Antibody Recognition of a Bacterial DUF4160 Domain-Containing Protein

The site on this bacterial DUF4160 domain-containing protein posed a mixed chemical problem. Nonpolar side chains lay among charged groups on strands, loops and a helix, and an antibody covering them had to compensate for the water it displaced.

Target sequence: MKATLRYFSKNRIQGRYVVELSIHEVAESRKYPDGIKYGLICRDLGTGDYVLMDNHHPKGPHVHVNDTEFTYDYVSDDQLIEDFKMLVLKELGLKL

Starting antibody Fv: VH: QVQLVQSGAEVKKPGSSVKVSCKASGGTFSNYAYNWVRQAPGQGLEWMGGISAYLDFANYAQKFQGRVTITADKSTSTAYMELSSLRSEDTAVYYCAREYKPTLPPTYGMGVWGQGTTVTVSS VL: QSVLTQPPSASGTPGQRVTISCSGSSSEIRRNSVNWYQQLPGTAPKLLIYDNNKRPSGVPDRFSGSKSGTSASLAISGLQSEDEADYYCAAKESKLVVMVFGGGIKLTVL

The predicted pose of the binder on its target:
């Protein structure tokens, strides 16, 4: 399956947080019905707390906030990133 | 084995308010959305609104905007619905219902239902 | 405000397959997940189908959901007398963050 990179970023912030964002365009399929494949993570290296959003097969779209898991309804890349930033601020106290 | 237990039946006068509670037990509370659905006698189901306990953010059906307030108390695992300016057509069974799976944004799929609370509005 | 339309009643005999319909628009059915609820007389509703065609734990596989265009369907195969109930479809409205129920359909098992 051919994937086209839409966005990639990997940063270390304040010497403490590791943030990685990956968004690819893929062919629409049963596995990727929205035509995208993404993985977004922010980990606080000091506490081990993290926020993860990805839609990788076989689990499909989901959000992890430490031990809590949610299913995620994708709308757009902009909304995905805004939701990720909101969760990181809420859970880790980091404004991205 | 999650259970939602609602407060008991109420009889109210027109113009007053009612507050119904919905206590969750046997599972987690804080990562789910909670819905309020009513059913007037002989009528269908009517969604009133819901709250994400995780986001602490409520949405309301347009019909009830301004009359209904939905809240969640994480410390007691209890959701509340308060309906003001009651009138006879508000006579109904009021159900709370928890989201089947935690979802962001909330999808309001209603997987676990309370037993219902009868509210009768009469003069 | 959008309306989900269901026929008022349907009937079948034990062992038959019955299909119950729900009509809406792009703003409810095409773009959003459809859920189905069963309500036995005098009881709270029960979730039968979520996300168009998925069954919660404990719901038998003789209940199935499908969606095509602006219409959704609940199929009940191997109809049993205990399936006599009211059935409601529900969906989110895309432009409003609200849920909408269909008017409900009374299924009679003869």
């Amino acid at each position: 399956m051919k994937a086209t990179l839409r966005y990639f970023s990997k940063n270390r912030i304040q010497g403490r947080y590791v943030v990685e964002l990956s968004i690819h365009e893929v062919a629409e399929s049963r596995k990727y019905p929205d035509g995208i494949k993404y993985g977004l993570i922010c980990r606080d290296l000091g506490t081990g707390d993290y926020v993860l959003m990805d839609n990788h097969h076989p689990k499909g779209p989901h959000v992890h906030v430490n031990d809590t898991e949610f299913t995620y309804d994708y709308v757009s890349d902009d909304q995905l990133i805004e939701d990720f930033k909101m969760l990181v601020l809420k859970e880790l106290g980091l404004k991205l | 084995q999650v259970q939602l237990v609602q407060s008991g039946a109420e009889v109210k006068k027109p113009g007053s308010s009612v507050k119904v509670s919905c206590k969750a037990s046997g599972g987690t509370f804080s990562n789910y959305a909670y819905n309020w659905v009513r059913q007037a006698p002989g009528q269908g189901l009517e969604w009133m609104g819901g709250i994400s306990a995780y986001l602490d953010f409520a949405n309301y059906a347009q019909k009830f905007q301004g009359r209904v307030t939905i809240t969640a108390d994480k410390s007691t695992s209890t959701a509340y619905m308060e309906l003001s300016s009651l009138r006879s057509e508000d006579t109904a069974v009021y159900y709370c219902a928890r989201e089947y799976k935690p979802t962001l944004p909330p999808t309001y799929g209603m997987g676990v239902w309370g037993q219902g609370t009868t509210v009768t509005v009469s003069s | 405000q959008s309306v989900l339309t269901q026929p008022p009643s349907a009937s079948g005999t034990p062992g038959q397959r019955v299909t119950i319909s729900c009509s809406g628009s792009s703003s409810e059915i095409r773009r959003n997940s459809v859920n189905w609820y069963q309500q036995l007389p005098g009881t709270a509703p029960k979730l039968l189908i979520y996300d168009n065609n998925k069954r919660p734990s404990g719901v038998p596989d003789r209940f199935s959901g499908s969606k095509s265009g602006t219409s959704a369907s609940l199929a009940i195969s191997g109809l049993q007398s205990e399936d006599e109930a009211d059935y409601y479809c529900a969906a989110k409205e895309s432009k409003l963050v609200v849920m909408v129920f269909g008017g409900g359909i009374k299924l009679t098992v003869l």

Residues are numbered sequentially along each chain. Nothing was measured in a laboratory: the structures were predicted, and each variant was ranked by a computed interface score.

In the starting model, which served as the first working design, heavy-chain Tyr54 in CDR-H2 and Leu104 in CDR-H3 both rested against target Phe70 and Leu87. The CDR-H3 backbone formed hydrogen bonds with that of target Thr71 and Asp73.

1. Changing heavy-chain Pro105 to Thr greatly reduced predicted binding. This CDR-H3 proline had only grazed target Asp73, and the variant could not be placed reliably on the target. So light a contact did not explain the loss.

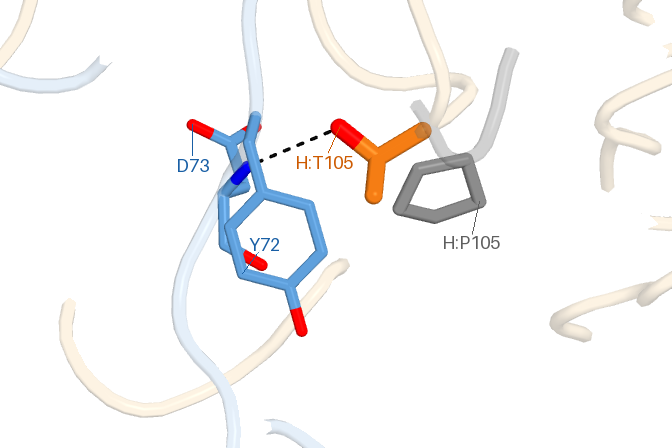
Heavy-chain Pro105 to Thr beside target Tyr72 and Asp73, with the old side chain gray, the new one orange and target residues blue. Dashes in these pictures mark polar contacts in a single prediction; the text goes by what most predictions agree on, which may be fewer bonds.

2. Light-chain Lys92 to Arg, in CDR-L3, gave a poorer predicted binder. The lysine had no stable target contact, and the variant's binding position was uncertain, leaving the cost of this charge-preserving change unexplained.

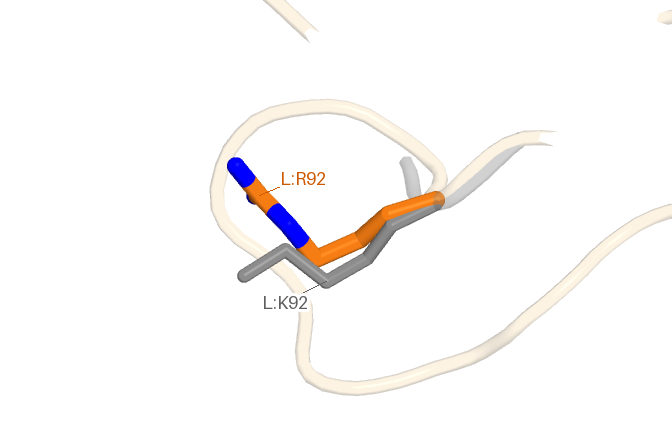
Light-chain Lys92 to Arg, superimposed on the earlier pose, with no target residue near enough to draw.

3. A design with heavy-chain Thr103 to Val and Thr107 to Ser underperformed in silico. Both CDR-H3 threonines had brushed target Asp73, and the first also Phe70 and Thr71. One change removed a hydroxyl and the other a methyl group, but no dependable complex emerged, and their effects could not be separated.

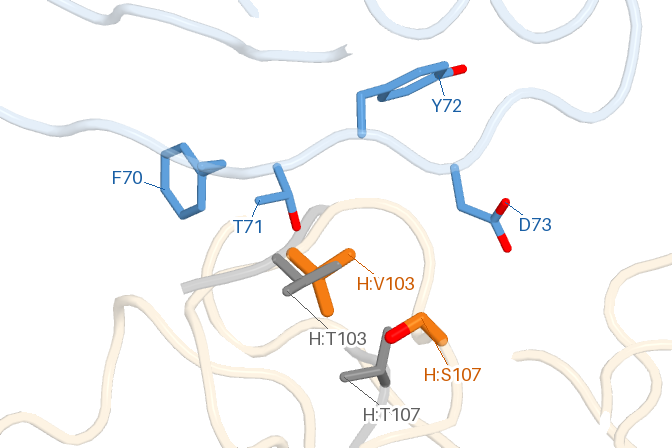
Heavy-chain Thr103 to Val and Thr107 to Ser along target Phe70 through Asp73.

4. For heavy-chain Leu104 to Gly, the predicted effect was strongly negative. Leucine had covered target Phe70 and Leu87 while its backbone bonded to Thr71 and Asp73; the variant had no well-defined pose. Glycine probably both emptied a hydrophobic contact and loosened the loop.

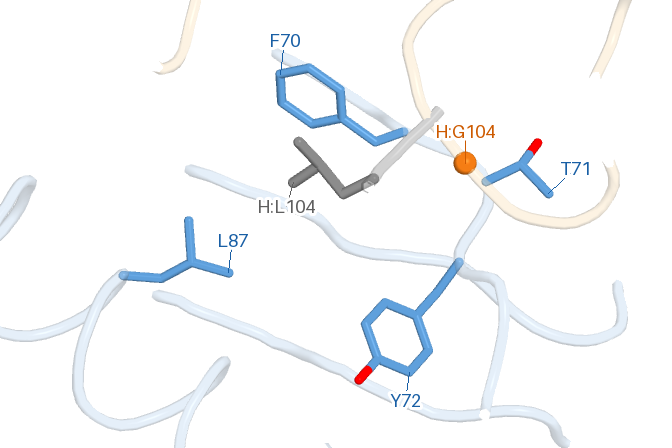
Heavy-chain Leu104 to Gly, overlaid on the earlier pose near target Phe70, Thr71, Tyr72 and Leu87.

5. Heavy-chain Tyr54 to His with Leu104 to Phe was far inferior by the score. The tyrosine had lain against target Phe70, Leu87, Lys90 and Glu91, hydrogen-bonding to the last. No reliable complex was obtained. Histidine may have been too short, or phenylalanine too bulky for the leucine's place.

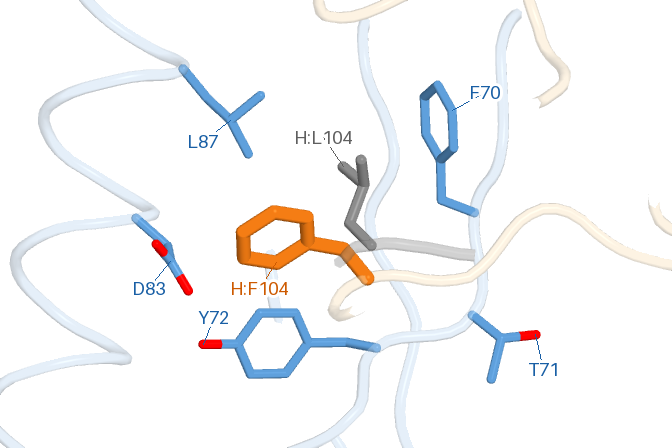
Heavy-chain Leu104 to Phe, overlaid on the earlier pose near target Phe70, Tyr72, Asp83 and Leu87.

6. Changing heavy-chain Phe57 to Lys improved predicted binding. Neither residue at this CDR-H2 position held a steady target contact. Elsewhere, heavy-chain Pro105 settled against target Asp73, and heavy-chain Asn31 left target Phe70. These contacts offered no clear cause, although positive charge may have suited the acidic surface. This became the working design.

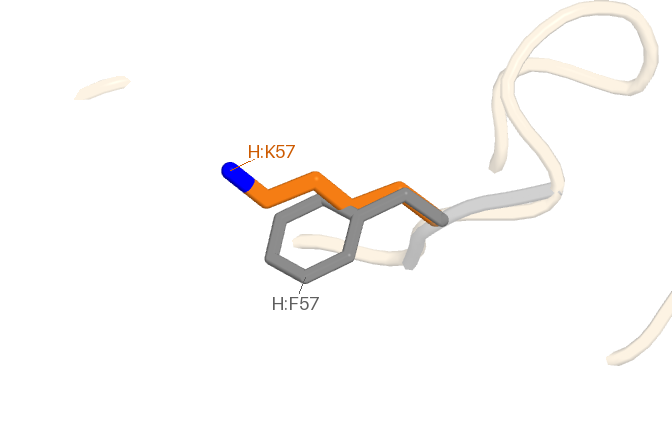
Heavy-chain Phe57 to Lys, with no target residue close enough to show.

7. Heavy-chain Tyr54 to Phe with Leu104 to Val made a much poorer predicted binder. The pair removed the hydroxyl suited to target Glu91 and shortened the side chain that met target Phe70 and Leu87. The variant could not be positioned with confidence, and either loss could have been responsible.

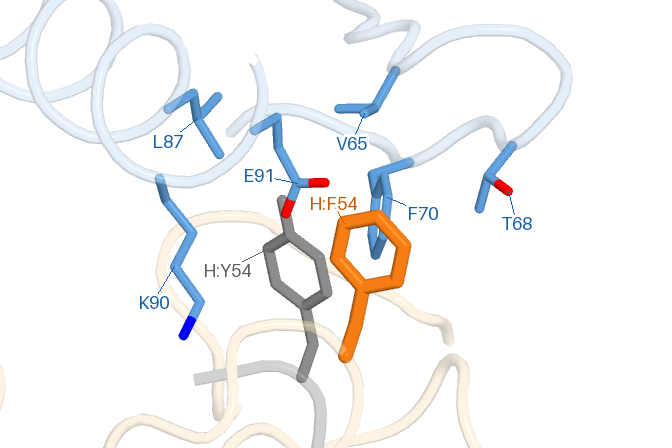
Heavy-chain Tyr54 to Phe among target Phe70, Leu87, Lys90 and Glu91.

8. With heavy-chain Asn31 to Met and Tyr108 to Lys, predicted binding was sharply reduced. The CDR-H1 asparagine had touched target Thr68, whereas the CDR-H3 tyrosine had no persistent partner. The new complex was too uncertain to show which change mattered, or why.

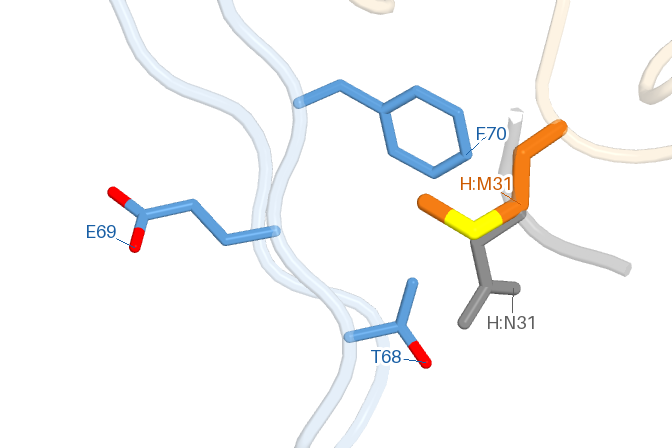
Heavy-chain Asn31 to Met beside target Thr68, Glu69 and Phe70.

9. The design carrying heavy-chain Tyr54 to Leu and Leu104 to Arg underperformed severely in silico. It lacked a trustworthy pose. Losing the aromatic ring and its hydroxyl, or bringing a charge against nonpolar target Phe70 and Leu87, could each have been costly.

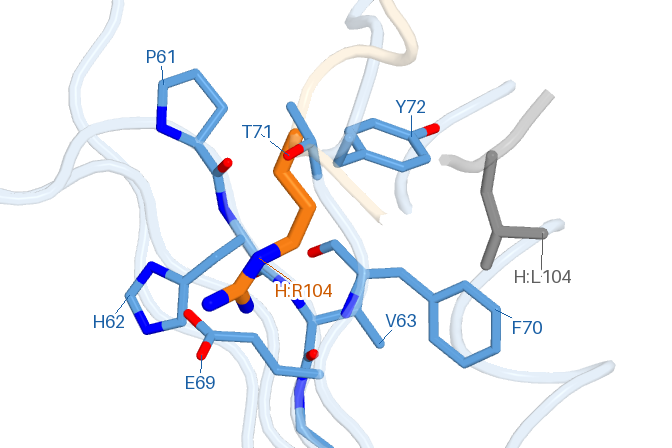
Heavy-chain Leu104 to Arg, superimposed on the earlier pose near target Val63, Phe70 and Tyr72.

10. Heavy-chain Pro105 to Thr with light-chain Asn32 to Arg was superior by the score. Where proline had only leaned on target Asp73, threonine also met Tyr72 and hydrogen-bonded to the Asp73 backbone. In CDR-L1, arginine replaced an unengaged asparagine and formed a salt bridge with target Asp34. The antibody shifted, pairing heavy-chain Lys57 with target Asp83, while target Asp73 lost a backbone bond to heavy-chain Leu104 and a salt bridge to light-chain Lys92. Since the threonine alone had been harmful in design 1, it probably depended on its new context or was offset by the arginine. Both changes entered the working design.

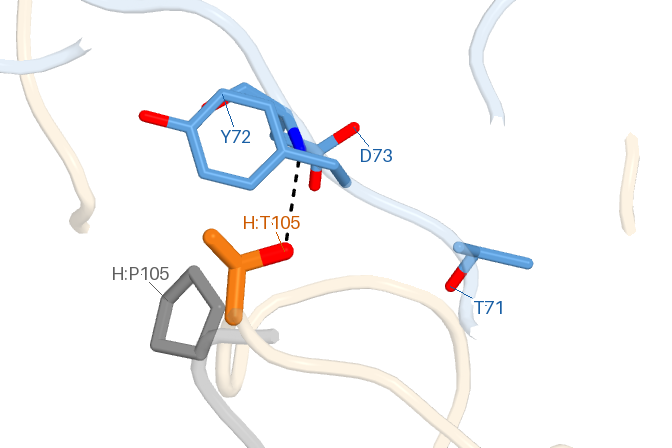
Heavy-chain Pro105 to Thr next to target Thr71, Tyr72 and Asp73.

11. Heavy-chain Pro102 to Gln with light-chain Lys92 to Arg gave a much better predicted binder. The CDR-H3 glutamine kept proline's backbone bond to target Thr71 and added a hydrogen bond to the Glu69 backbone. Arginine retained lysine's packing against target Asp73, adding a salt bridge to it and a hydrogen bond to the Tyr74 backbone. The same arginine had been unfavorable in design 2, so its branched, hydrogen-donating tip may have needed the shifted pose. Both changes were carried forward, their shares unresolved.

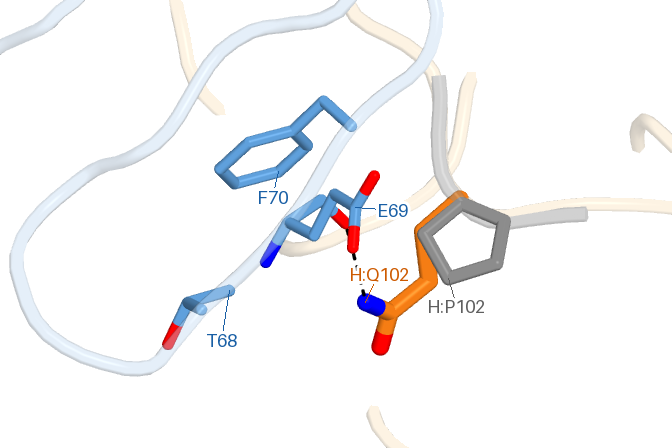
Heavy-chain Pro102 to Gln alongside target Thr68, Glu69 and Phe70.

12. The predicted effect of heavy-chain Gln102 to Pro with light-chain Arg32 to Gly was strongly negative. Proline preserved the backbone bond to target Thr71 but lost the bond to Glu69. Glycine gave up the arginine's salt bridges, which by then reached both target Asp34 and Asp73. Either loss may have contributed.

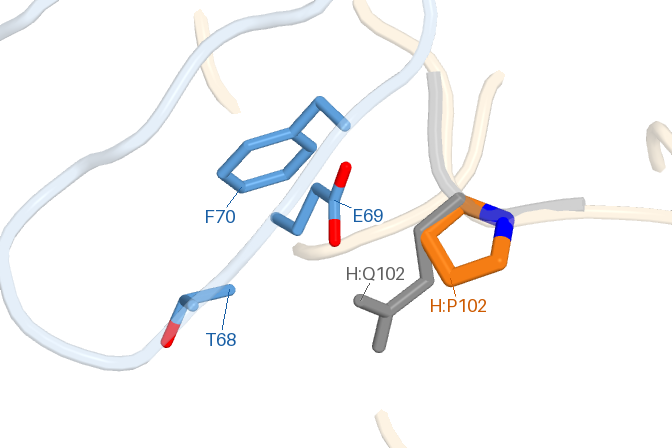
Heavy-chain Gln102 to Pro near target Thr68, Glu69 and Phe70.

13. Heavy-chain Gln102 to Ser reduced predicted binding. Serine still bonded to target Thr71, but the link to Glu69 disappeared, as did the packing of heavy-chain Thr103 against target Thr71. Polarity alone seemed insufficient without glutamine's reach.

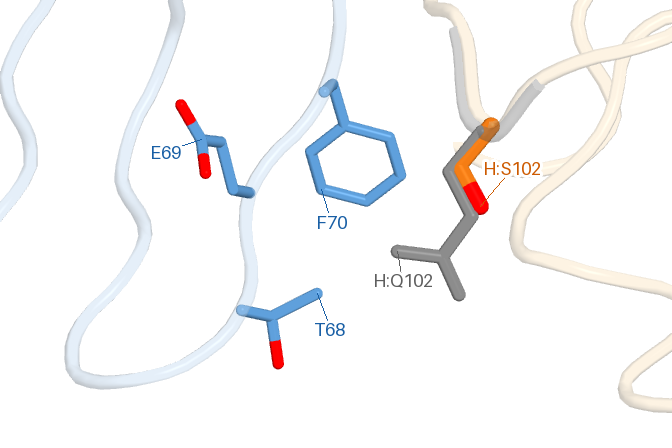
Heavy-chain Gln102 to Ser near target Thr68, Glu69 and Phe70.

14. Light-chain Arg32 to Gly, on its own, was far inferior by the score. The salt bridges to target Asp34 and Asp73 vanished. Heavy-chain Thr107 also lost its hydrogen bond to target Asp73, and light-chain Val97 parted from target Val75. The arginine apparently steadied neighboring contacts, and its removal could have accounted for much of the loss in design 12.

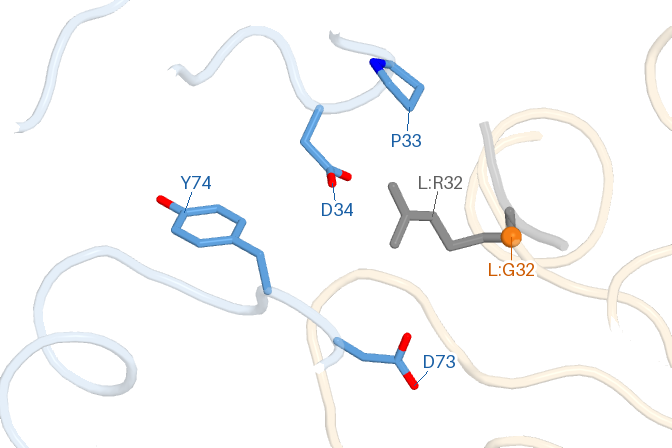
Light-chain Arg32 to Gly with target Pro33, Asp34, Asp73 and Tyr74.

15. Heavy-chain Tyr54 to Ala with Leu55 to Phe underperformed by a wide margin in silico. Alanine touched only target Phe70, abandoning Leu87, Lys90 and Glu91, and heavy-chain Leu104 also lost target Leu87. Phenylalanine kept its predecessor's contacts with target Asp83, Met86 and Leu87. The missing tyrosine was therefore the likelier cause, although it was never changed alone.

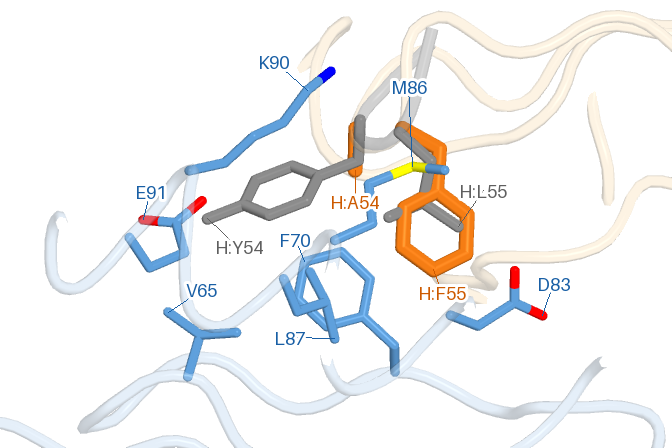
Heavy-chain Tyr54 to Ala and Leu55 to Phe facing target Phe70, Asp83, Met86, Leu87, Lys90 and Glu91.

16. Changing light-chain Arg92 to Asn greatly reduced predicted binding. Asparagine hydrogen-bonded to target Asp73 but lacked the packing, the salt bridge and the bond to the Tyr74 backbone. Light-chain Arg32 took over that last bond, and heavy-chain Lys101 met target Thr71. Even so, a short neutral amide seemed a poor substitute for a long cation.

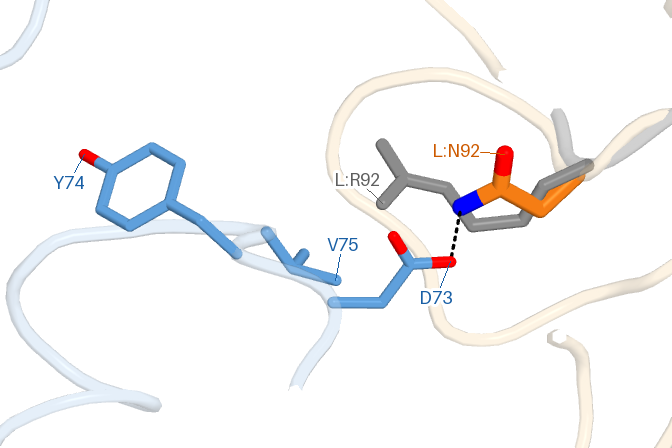
Light-chain Arg92 to Asn beside target Asp73, Tyr74 and Val75.

Design 11 ranked highest in the series, a far better predicted binder than the start, with a confidently modelled interface. It carried heavy-chain Phe57 to Lys, Pro102 to Gln and Pro105 to Thr, with light-chain Asn32 to Arg and Lys92 to Arg.

Final sequence: VH: QVQLVQSGAEVKKPGSSVKVSCKASGGTFSNYAYNWVRQAPGQGLEWMGGISAYLDKANYAQKFQGRVTITADKSTSTAYMELSSLRSEDTAVYYCAREYKQTLTPTYGMGVWGQGTTVTVSS VL: QSVLTQPPSASGTPGQRVTISCSGSSSEIRRRSVNWYQQLPGTAPKLLIYDNNKRPSGVPDRFSGSKSGTSASLAISGLQSEDEADYYCAARESKLVVMVFGGGIKLTVL

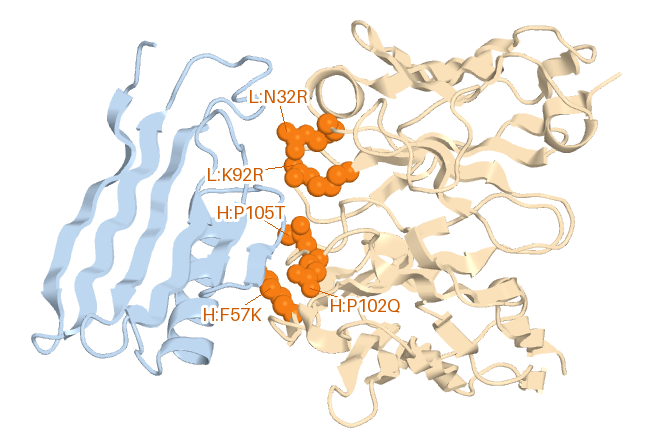
The final complex, with the target pale blue, the antibody pale orange and side chains differing from the start as orange spheres.

The predictions favored a hydrophobic center of heavy-chain Tyr54 and Leu104 over target Phe70 and Leu87, with heavy-chain Leu55 along the helix. Beside it, they favored hydrogen bonds to the target backbone from Glu69 to Asp73, supplied by the CDR-H3 backbone, the long amide of heavy-chain Gln102 and the nearby threonines. The target's carboxylates were best matched by long cations: light-chain Arg32 at Asp34 and Asp73, light-chain Arg92 at Asp73, and heavy-chain Lys57 at Asp83.

The predictions disfavored every design that replaced heavy-chain Tyr54 or Leu104, as well as serine in place of heavy-chain Gln102 and short neutral residues in place of those two arginines. Heavy-chain Thr105 and light-chain Arg92 appeared in favored designs only alongside other changes, and each reduced predicted binding when introduced alone into the starting antibody.